# Substitutions in a minibinder against flavin reductase

The target was a flavin reductase from the Terrabacteria group.

Target sequence: MLKIGVVLGSVREGRNGLAVANWTVEKAKAFSNAEDVQFELVDLADYDLPFLGKTPTAEQGAAIGAWSEKIASFDGYIFITAEYNHGVAGAFKNALDFLKPEFKDKAVAFVGYGGLGAARSIENLRVVLAEQGLASTQRTVNFSLITDFENMSTFKPAAFHEGELQELLGQLIGWSGALKTLR

Starting binder sequence: MTRKEKFLETLGMAVDSFKEAQQILDPDKVLEQAELSVADLVERYGLEDDPEVLRRAEEGIEKLR

A model of the two together, with the target as the first chain:
């Protein structure tokens, strides 16, 4: 049984990312055998992390520990990501910077949303995660704020993205399973 | 605004966005996504039997070829 964390890398209020993440979890469960793989939403907004490099309060130290423990519990991930200034959202980058051993012998795939479906942010993430030892798979799903949202605020995904998610899941589950044999 | 007017506005913005994406991303992959997305928009707006809508959709896609 594989455990896949669907990690929502946004903390912005009124978040389009939450709708994308919920769709991803729902469709991933529908396209997969529950006896072979489980999907769990991990919402970054539930963790009040400090900036890396600052002395944490006791509550912030507990949040760092909880974040590390939750991420470490998965065999692979789907990162749900936006794009800010062609790059990774600052809160998400900071959260990832607390991690490295948690990613050993694991795989990740990306679901992006934004003006260009977060394509540039995803490519930035691949470089960061390669240094952290997390193997990124090739297939992505990219949602356009123009064609996959109504008024850029109500998620209305095109049906063809379901096939893209199925391809993404095939790669991710395959790689996560293979890499798990090293752990 | 009518559904048709909203569709045509959205189509224009979508084509502009895909054209911008072609400057940075693989233009053939962007075109493929654009074809799928525009076809989906026509269907979602219930406009698949409107000759002007179909003509305008094809004109938009031609700008990406």
């Amino acid at each position: 049984m594989l455990k896949i964390g669907v990690v929502l890398g946004s903390v912005r209020e009124g978040r389009n990312g939450l709708a994308v993440a919920n769709w991803t979890v729902e469709k991933a469960k529908a396209f997969s055998n529950a006896e072979d793989v489980q999907f769990e939403l991990v919402d970054l907004a539930d963790y009040d992390l400090p900036f890396l490099g600052k002395t944490p309060t006791a509550e912030q130290g507990a949040a760092i520990g909880a974040w590390s423990e939750k991420i470490a519990s998965f065999d692979g991930y789907i990162f749900i990501t936006a794009e800010y200034n062609h790059g990774v959202a600052g809160a998400f980058k900071n959260a990832l910077d607390f991690l490295k051993p948690e990613f050993k012998d694991k795989a990740v795939a990306f679901v992006g949303y934004g003006g260009l479906g977060a394509a540039r942010s995803i490519e930035n993430l691949r470089v960061v995660l390669a240094e952290q030892g997390l193997a990124s798979t090739q297939r992505t799903v990219n949602f356009s704020l123009i064609t996959d949202f109504e008024n850029m605020s109500t998620f209305k995904p095109a049906a063809f993205h379901e096939g893209e998610l199925q391809e993404l899941l095939g790669q991710l589950i395959g790689w996560s399973g293979a890499l798990k044999t090293l752990r | 605004m009518t559904r048709k007017e909203k569709f045509l506005e959205t189509l224009g913005m979508a084509v502009d966005s895909f054209k911008e994406a072609q400057q940075i991303l693989d233009p053939d992959k962007v075109l493929e996504q654009a074809e799928l997305s525009v076809a989906d928009l026509v269907e979602r707006y219930g406009l698949e039997d409107d000759p002007e809508v179909l003509r305008r959709a094809e004109e938009g896609i031609e700008k990406l070829r």

Every structure and binding outcome described here came from computation, and none was measured.

## Helix 1 and the target's loops

The first candidate changed binder methionine 13 to arginine and leucine 41 to tyrosine. Met13, in helix 1, had packed against target Ile146 and Met152, while Leu41, in helix 2, had grazed target Thr147. With both substitutions, the complex was predicted to form less readily, and the starting design remained the incumbent. No reliable binding arrangement emerged. A charge beside hydrophobic residues may have been costly, but neither substitution could be blamed separately.

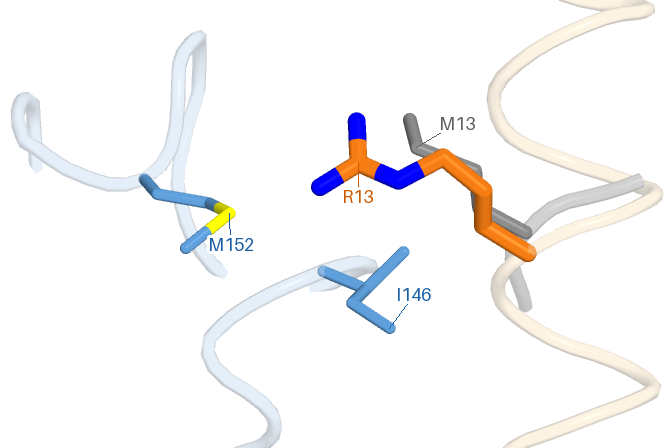
Methionine 13 to arginine beside target Ile146 and Met152, with the old side chain gray, the new one orange and target residues blue. These views use one predicted model apiece and draw its polar contacts as dashes; the description keeps to bonds found in a majority of the models.

Next came alanine 21 to glycine in helix 1, where the alanine had only brushed target Leu116. The computed binding outlook was positive, and this candidate became the incumbent. Gly21 made the same faint contact, so the contacts did not explain the gain. Removing a methyl group may have eased the fit against the target's loop.

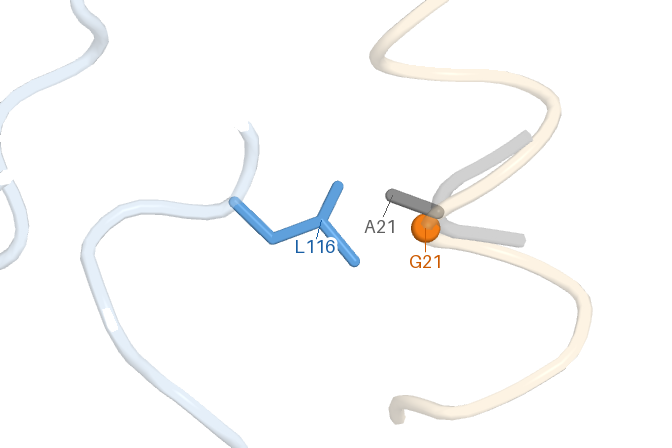
Alanine 21 to glycine beside target Leu116.

Serine 17, which hydrogen bonded from helix 1 to the backbone of target Gly115, was changed to asparagine. The predicted outcome for binding was a decline, so the serine stayed. Asn17 kept the bond and added packing against target Ile146, but binder Arg44 lost its hydrogen bond to the backbone of target Lys156. That loss may have outweighed the local gain.

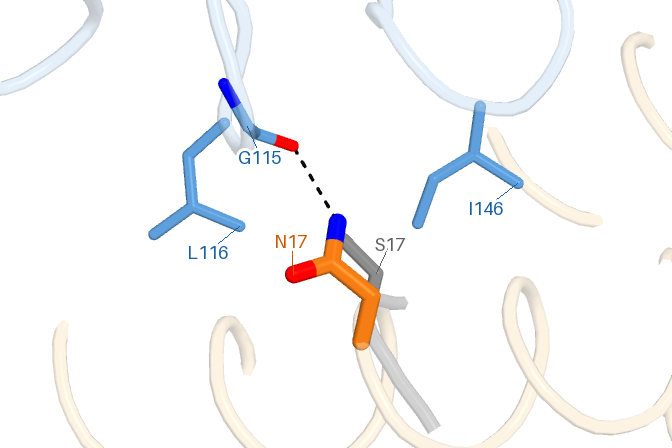
Serine 17 to asparagine with target Gly115, Leu116 and Ile146.

## The surface around target Thr147

Phenylalanine 18 to alanine removed a helix 1 ring that had rested on target Thr147. The modelled result was a weaker binder, and it was set aside. Ala18 held no consistent contact with the target, presumably because a methyl group could not span the gap.

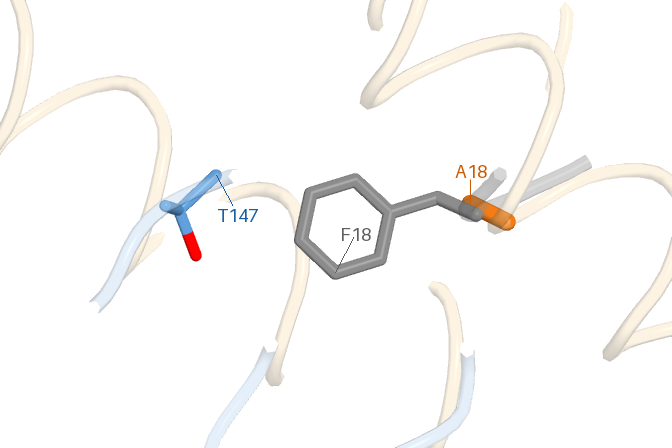
Phenylalanine 18 to alanine near target Thr147.

Phenylalanine 18 to arginine replaced the same ring on target Thr147 with a long, charged side chain. It was a large predicted loss for binding, and the incumbent stood. The binder could not be placed with confidence. Length alone apparently did not replace a flat, nonpolar surface.

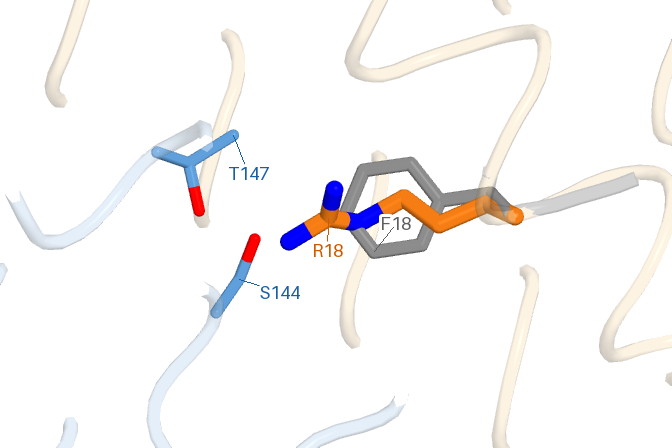
Phenylalanine 18 to arginine, overlaid on the incumbent's pose, with target Ser144 and Thr147.

Another candidate combined alanine 14 to leucine with leucine 41 to valine. Ala14, in helix 1, had lightly touched target Ile146 and Thr147, and Leu41 packed against Thr147 in this incumbent. The complex was expected to form far less readily, and neither substitution was kept. No dependable pose was found. Crowding at 14, lost reach at 41, or both could have been responsible.

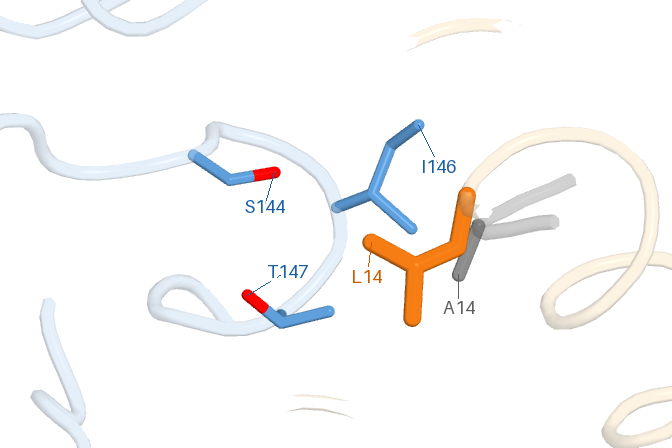
Alanine 14 to leucine with target Ser144, Ile146 and Thr147.

Phenylalanine 18 to threonine put a short, polar side chain in place of the ring against target Thr147. The predicted outlook was strongly negative, and Phe18 stayed. The model settled on no convincing arrangement. Together, the three replacements suggested a need for nonpolar bulk here, with polar groups costing more than simple shortening.

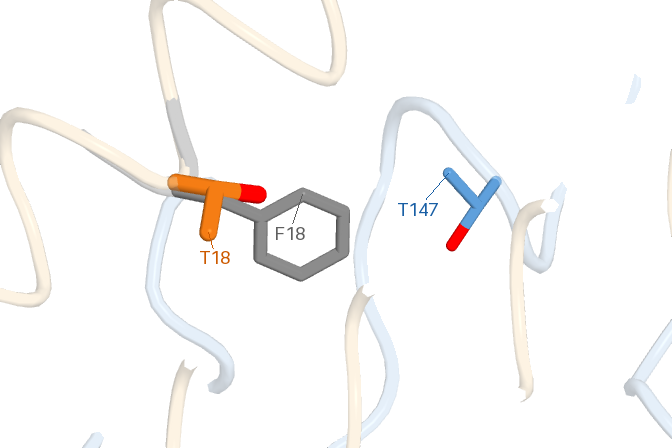
Phenylalanine 18 to threonine, overlaid on the incumbent's pose, with target Thr147.

## Helix 2 near target Phe160

In helix 2, glutamine 33 was changed to tryptophan. In the incumbent, the glutamine had hydrogen bonded to the backbone of target Asn142. The computed outcome was a large improvement, making this the new incumbent. Trp33 packed against target Leu116, Asn142 and Phe160, bridging a loop, a strand and a helix. Its broad ring probably buried enough nonpolar surface to more than repay the lost bond.

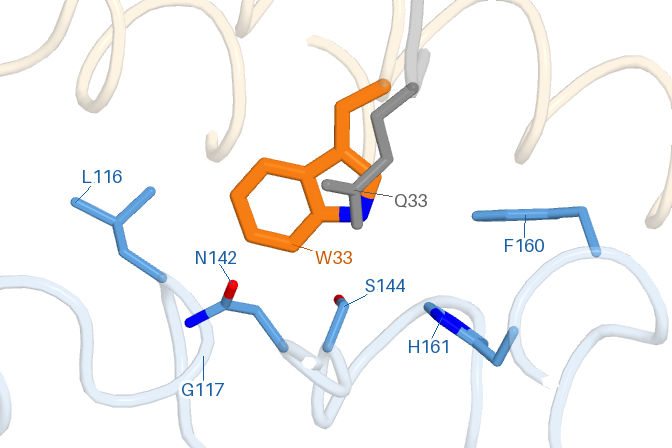
Glutamine 33 to tryptophan with target Leu116, Asn142 and Phe160 among the surrounding residues.

## Both helices against the target's loops

Serine 17 to asparagine returned, now with aspartate 40 to serine in helix 2. Ser17 had bonded to the backbone of target Gly115, and Asp40 had packed against target Ala158. The prediction was a better binder, and both substitutions were carried forward. Asn17 again kept the bond and reached target Ile146, while Ser40 still lay against Ala158. Since asparagine alone had fared worse earlier, removing the charge at 40 may have helped. However, Trp33 was now present too, so the credit could not be assigned.

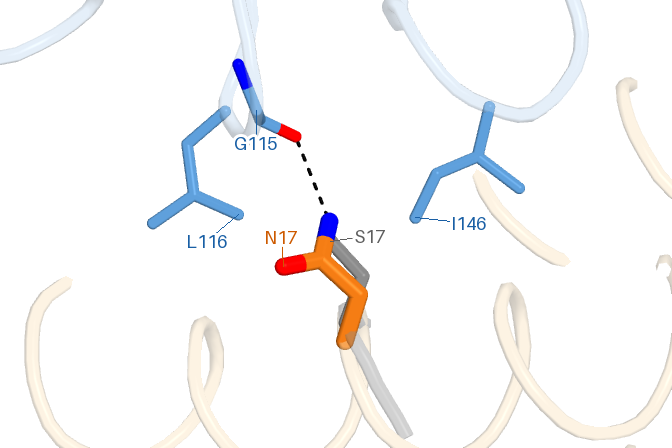
Serine 17 to asparagine with target Gly115, Leu116 and Ile146.

Asparagine 17 to glutamate altered the residue now bonded to target Gly115 and packed on Ile146. It was predicted to be roughly binding-neutral, and Asn17 was retained. Glu17 hydrogen bonded to target Ser144 and the Leu116 backbone, and packed against Leu116 and Ile146. Binder Glu20 also gained a salt bridge to target Arg120, and binder Ile24 met Leu116. The cost of stripping water from a charged group may have offset these additions.

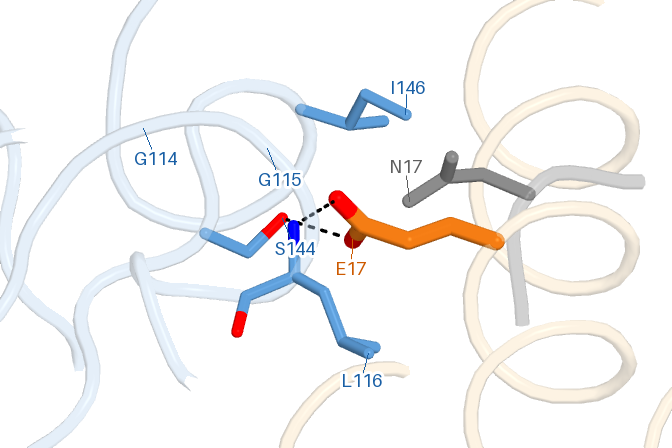
Asparagine 17 to glutamate with target Gly115, Leu116, Ser144 and Ile146.

Alanine 14 to leucine was then tested alone, enlarging the residue that had grazed target Ile146 and Thr147. The modelled complex formed far less readily, and the alanine stayed. Leu14 packed against Thr147, but binder Ser40 lost its contact with target Ala158. The extra bulk probably pushed the binder out of position, which could also account for the earlier pair containing Leu14.

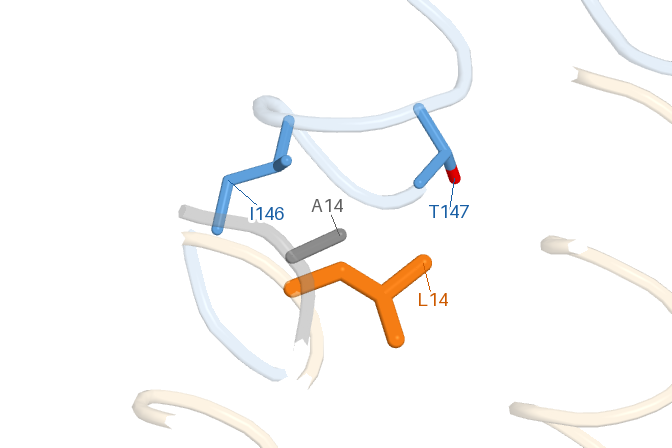
Alanine 14 to leucine beside target Ile146 and Thr147.

Asparagine 17 to phenylalanine exchanged the amide that contacted target Gly115 and Ile146 for an aromatic ring. The expected binding outlook was negative, leaving the incumbent in place. Phe17 packed against target Leu116, Ser144 and Ile146, and binder Ile24 gained contact with Leu116. Unlike serine, asparagine and glutamate, however, the ring could not hydrogen bond to the loop's backbone, and packing apparently did not compensate.

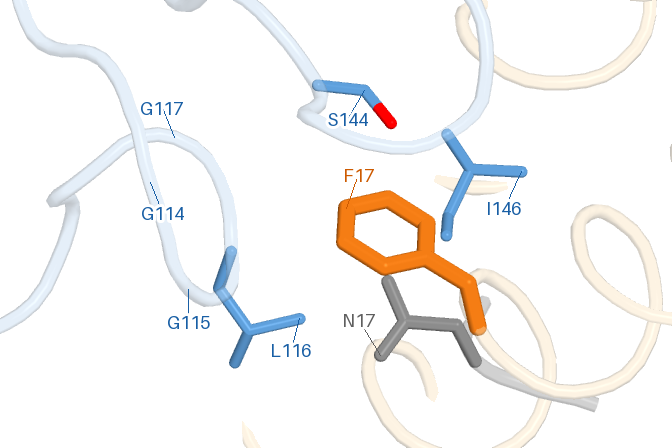
Asparagine 17 to phenylalanine with target Gly115, Leu116, Ser144 and Ile146.

Two changes were made together: glycine 21 to serine and serine 37 to glutamine. Gly21 had just reached target Leu116, and Ser37, in helix 2, had packed against target Thr147. The predicted outcome was a steep decline, and both were discarded. Ser21 packed on Leu116, while Gln37 hydrogen bonded to target Thr147 and Asp148 and packed on Thr147 and Phe160. Yet binder Leu25 lost target Ala119, and binder Leu41 lost Thr147. Either larger side chain might have wedged the surfaces apart.

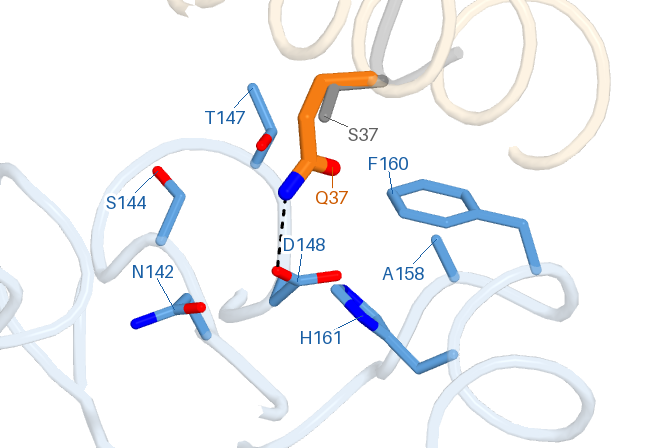
Serine 37 to glutamine with target Thr147, Asp148 and Phe160 among the surrounding residues.

## The target-facing side of helix 2

Leucine 41 to phenylalanine enlarged a side chain that packed against target Thr147. The result was a worse binder in the prediction, so Leu41 remained. Phe41 kept that contact and binder Ala14 gained packing on target Ile146, but binder Leu25 lost target Leu116. The ring may have tilted the binder, trading one part of the interface for another.

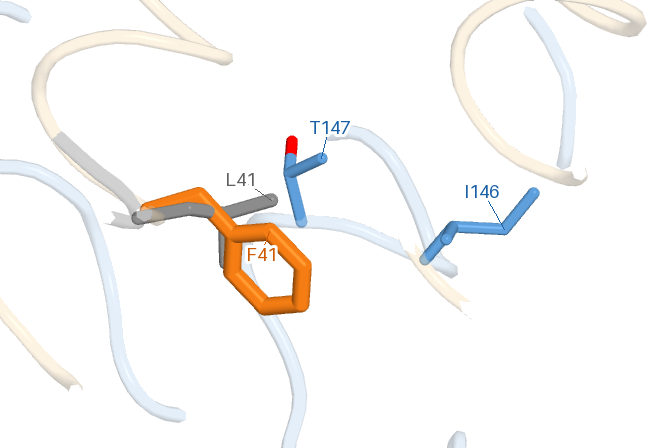
Leucine 41 to phenylalanine beside target Ile146 and Thr147.

Serine 37 to phenylalanine placed a ring where the small serine had lain against target Thr147. It was a large computed loss for binding and was not kept. No trustworthy pose was obtained. The site probably lacked room, a reading consistent with the candidate containing Gln37.

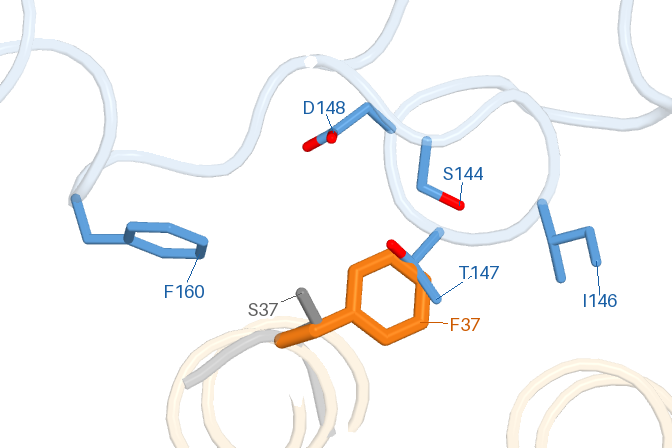
Serine 37 to phenylalanine, overlaid on the incumbent's pose, with target Thr147, Asp148 and Phe160 among the surrounding residues.

Leucine 36, which rested on target Phe160, was changed to arginine. The complex was predicted to form about as readily, and the incumbent was unchanged. Arg36 still packed on Phe160 and made a salt bridge with target Glu164, but it also approached target Arg139. Attraction and repulsion may have roughly cancelled.

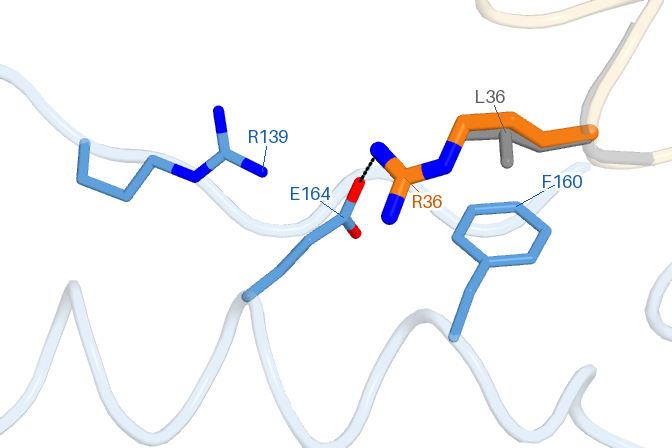
Leucine 36 to arginine with target Arg139, Phe160 and Glu164.

## Around target Leu116

One candidate paired phenylalanine 18 to tyrosine with leucine 25 to methionine. By now Phe18 only skimmed target Thr147, while Leu25, in the loop after helix 1, packed against target Leu116 and Ala119. The modelled binding outlook was negative, and neither substitution was adopted. Tyr18 brushed target Ser144 and Thr147, Met25 kept both of leucine's partners, and binder Asn17 gained packing on Leu116. These contacts did not explain the decline or show which substitution caused it.

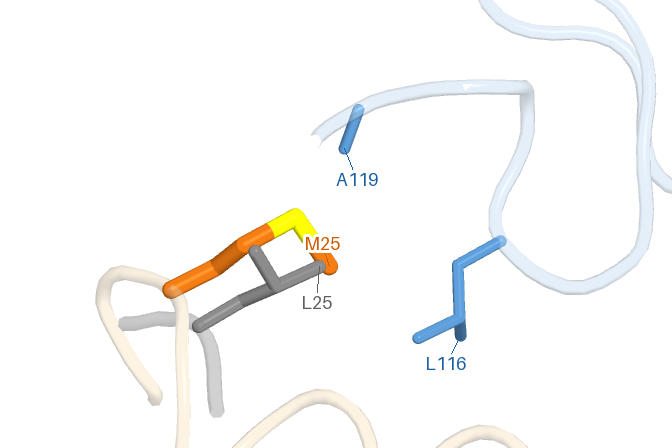
Leucine 25 to methionine beside target Leu116 and Ala119.

Tryptophan 33 was changed back to glutamine, removing the ring that spanned target Leu116, Asn142 and Phe160. The predicted outcome for binding was a large decline, so Trp33 stayed. Gln33 packed only against Phe160, and binder Asn17 lost its bond to the backbone of target Gly115. The tryptophan therefore seemed both to supply packing and to steady helix 1 against the target.

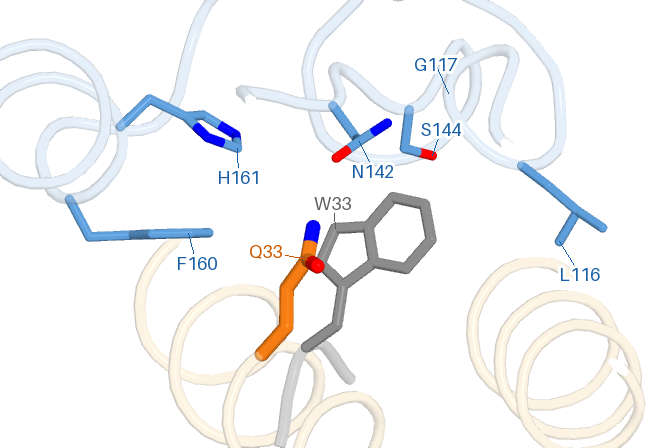
Tryptophan 33 to glutamine with target Leu116, Asn142 and Phe160 among the surrounding residues.

## The whole interface

The best design carried serine 17 to asparagine, alanine 21 to glycine, glutamine 33 to tryptophan and aspartate 40 to serine. It was predicted to bind far better than the starting design, with a confidently modelled interface.

Final binder sequence: MTRKEKFLETLGMAVDNFKEGQQILDPDKVLEWAELSVASLVERYGLEDDPEVLRRAEEGIEKLR

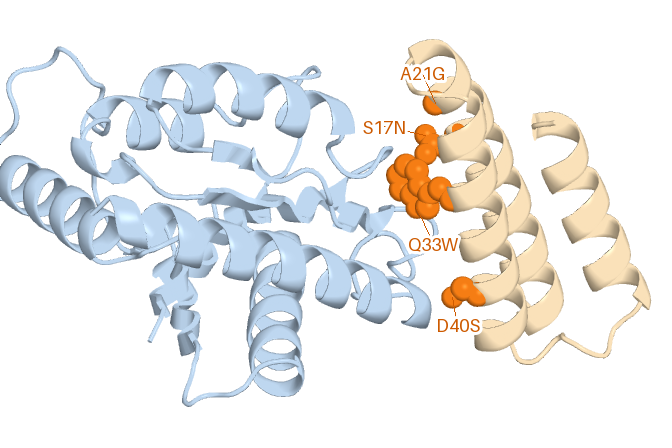
The final complex, with the target pale blue, the binder pale orange and the side chains that differ from the start as orange spheres.

The predictions most clearly favored a broad aromatic side chain at binder position 33, where tryptophan covered target Leu116, Asn142 and Phe160. At 17 they favored a polar group able to bond to the backbone at target Gly115 or Leu116, with asparagine and glutamate about equal. They preferred phenylalanine at 18 and leucine at 41, both beside target Thr147, and small residues at 14, 21 and 37. Serine at 40 was supported only as part of a pair.

Other binder residues completed the modelled interface, although their individual importance was not established. Met13 packed on target Ile146, Ile24 on Arg120, and Leu25 on Leu116 and Ala119, while Lys6 and Arg44 hydrogen bonded to target Asn151 and the Lys156 backbone, respectively. Position 36 accepted either leucine or arginine against target Phe160.

The predictions argued against extra bulk at 14, 37 or 41, small or charged replacements for Phe18, and a nonpolar ring at 17. They also gave no reason to pursue new contacts for their own sake, since several candidates gained one locally, lost another elsewhere and fared worse.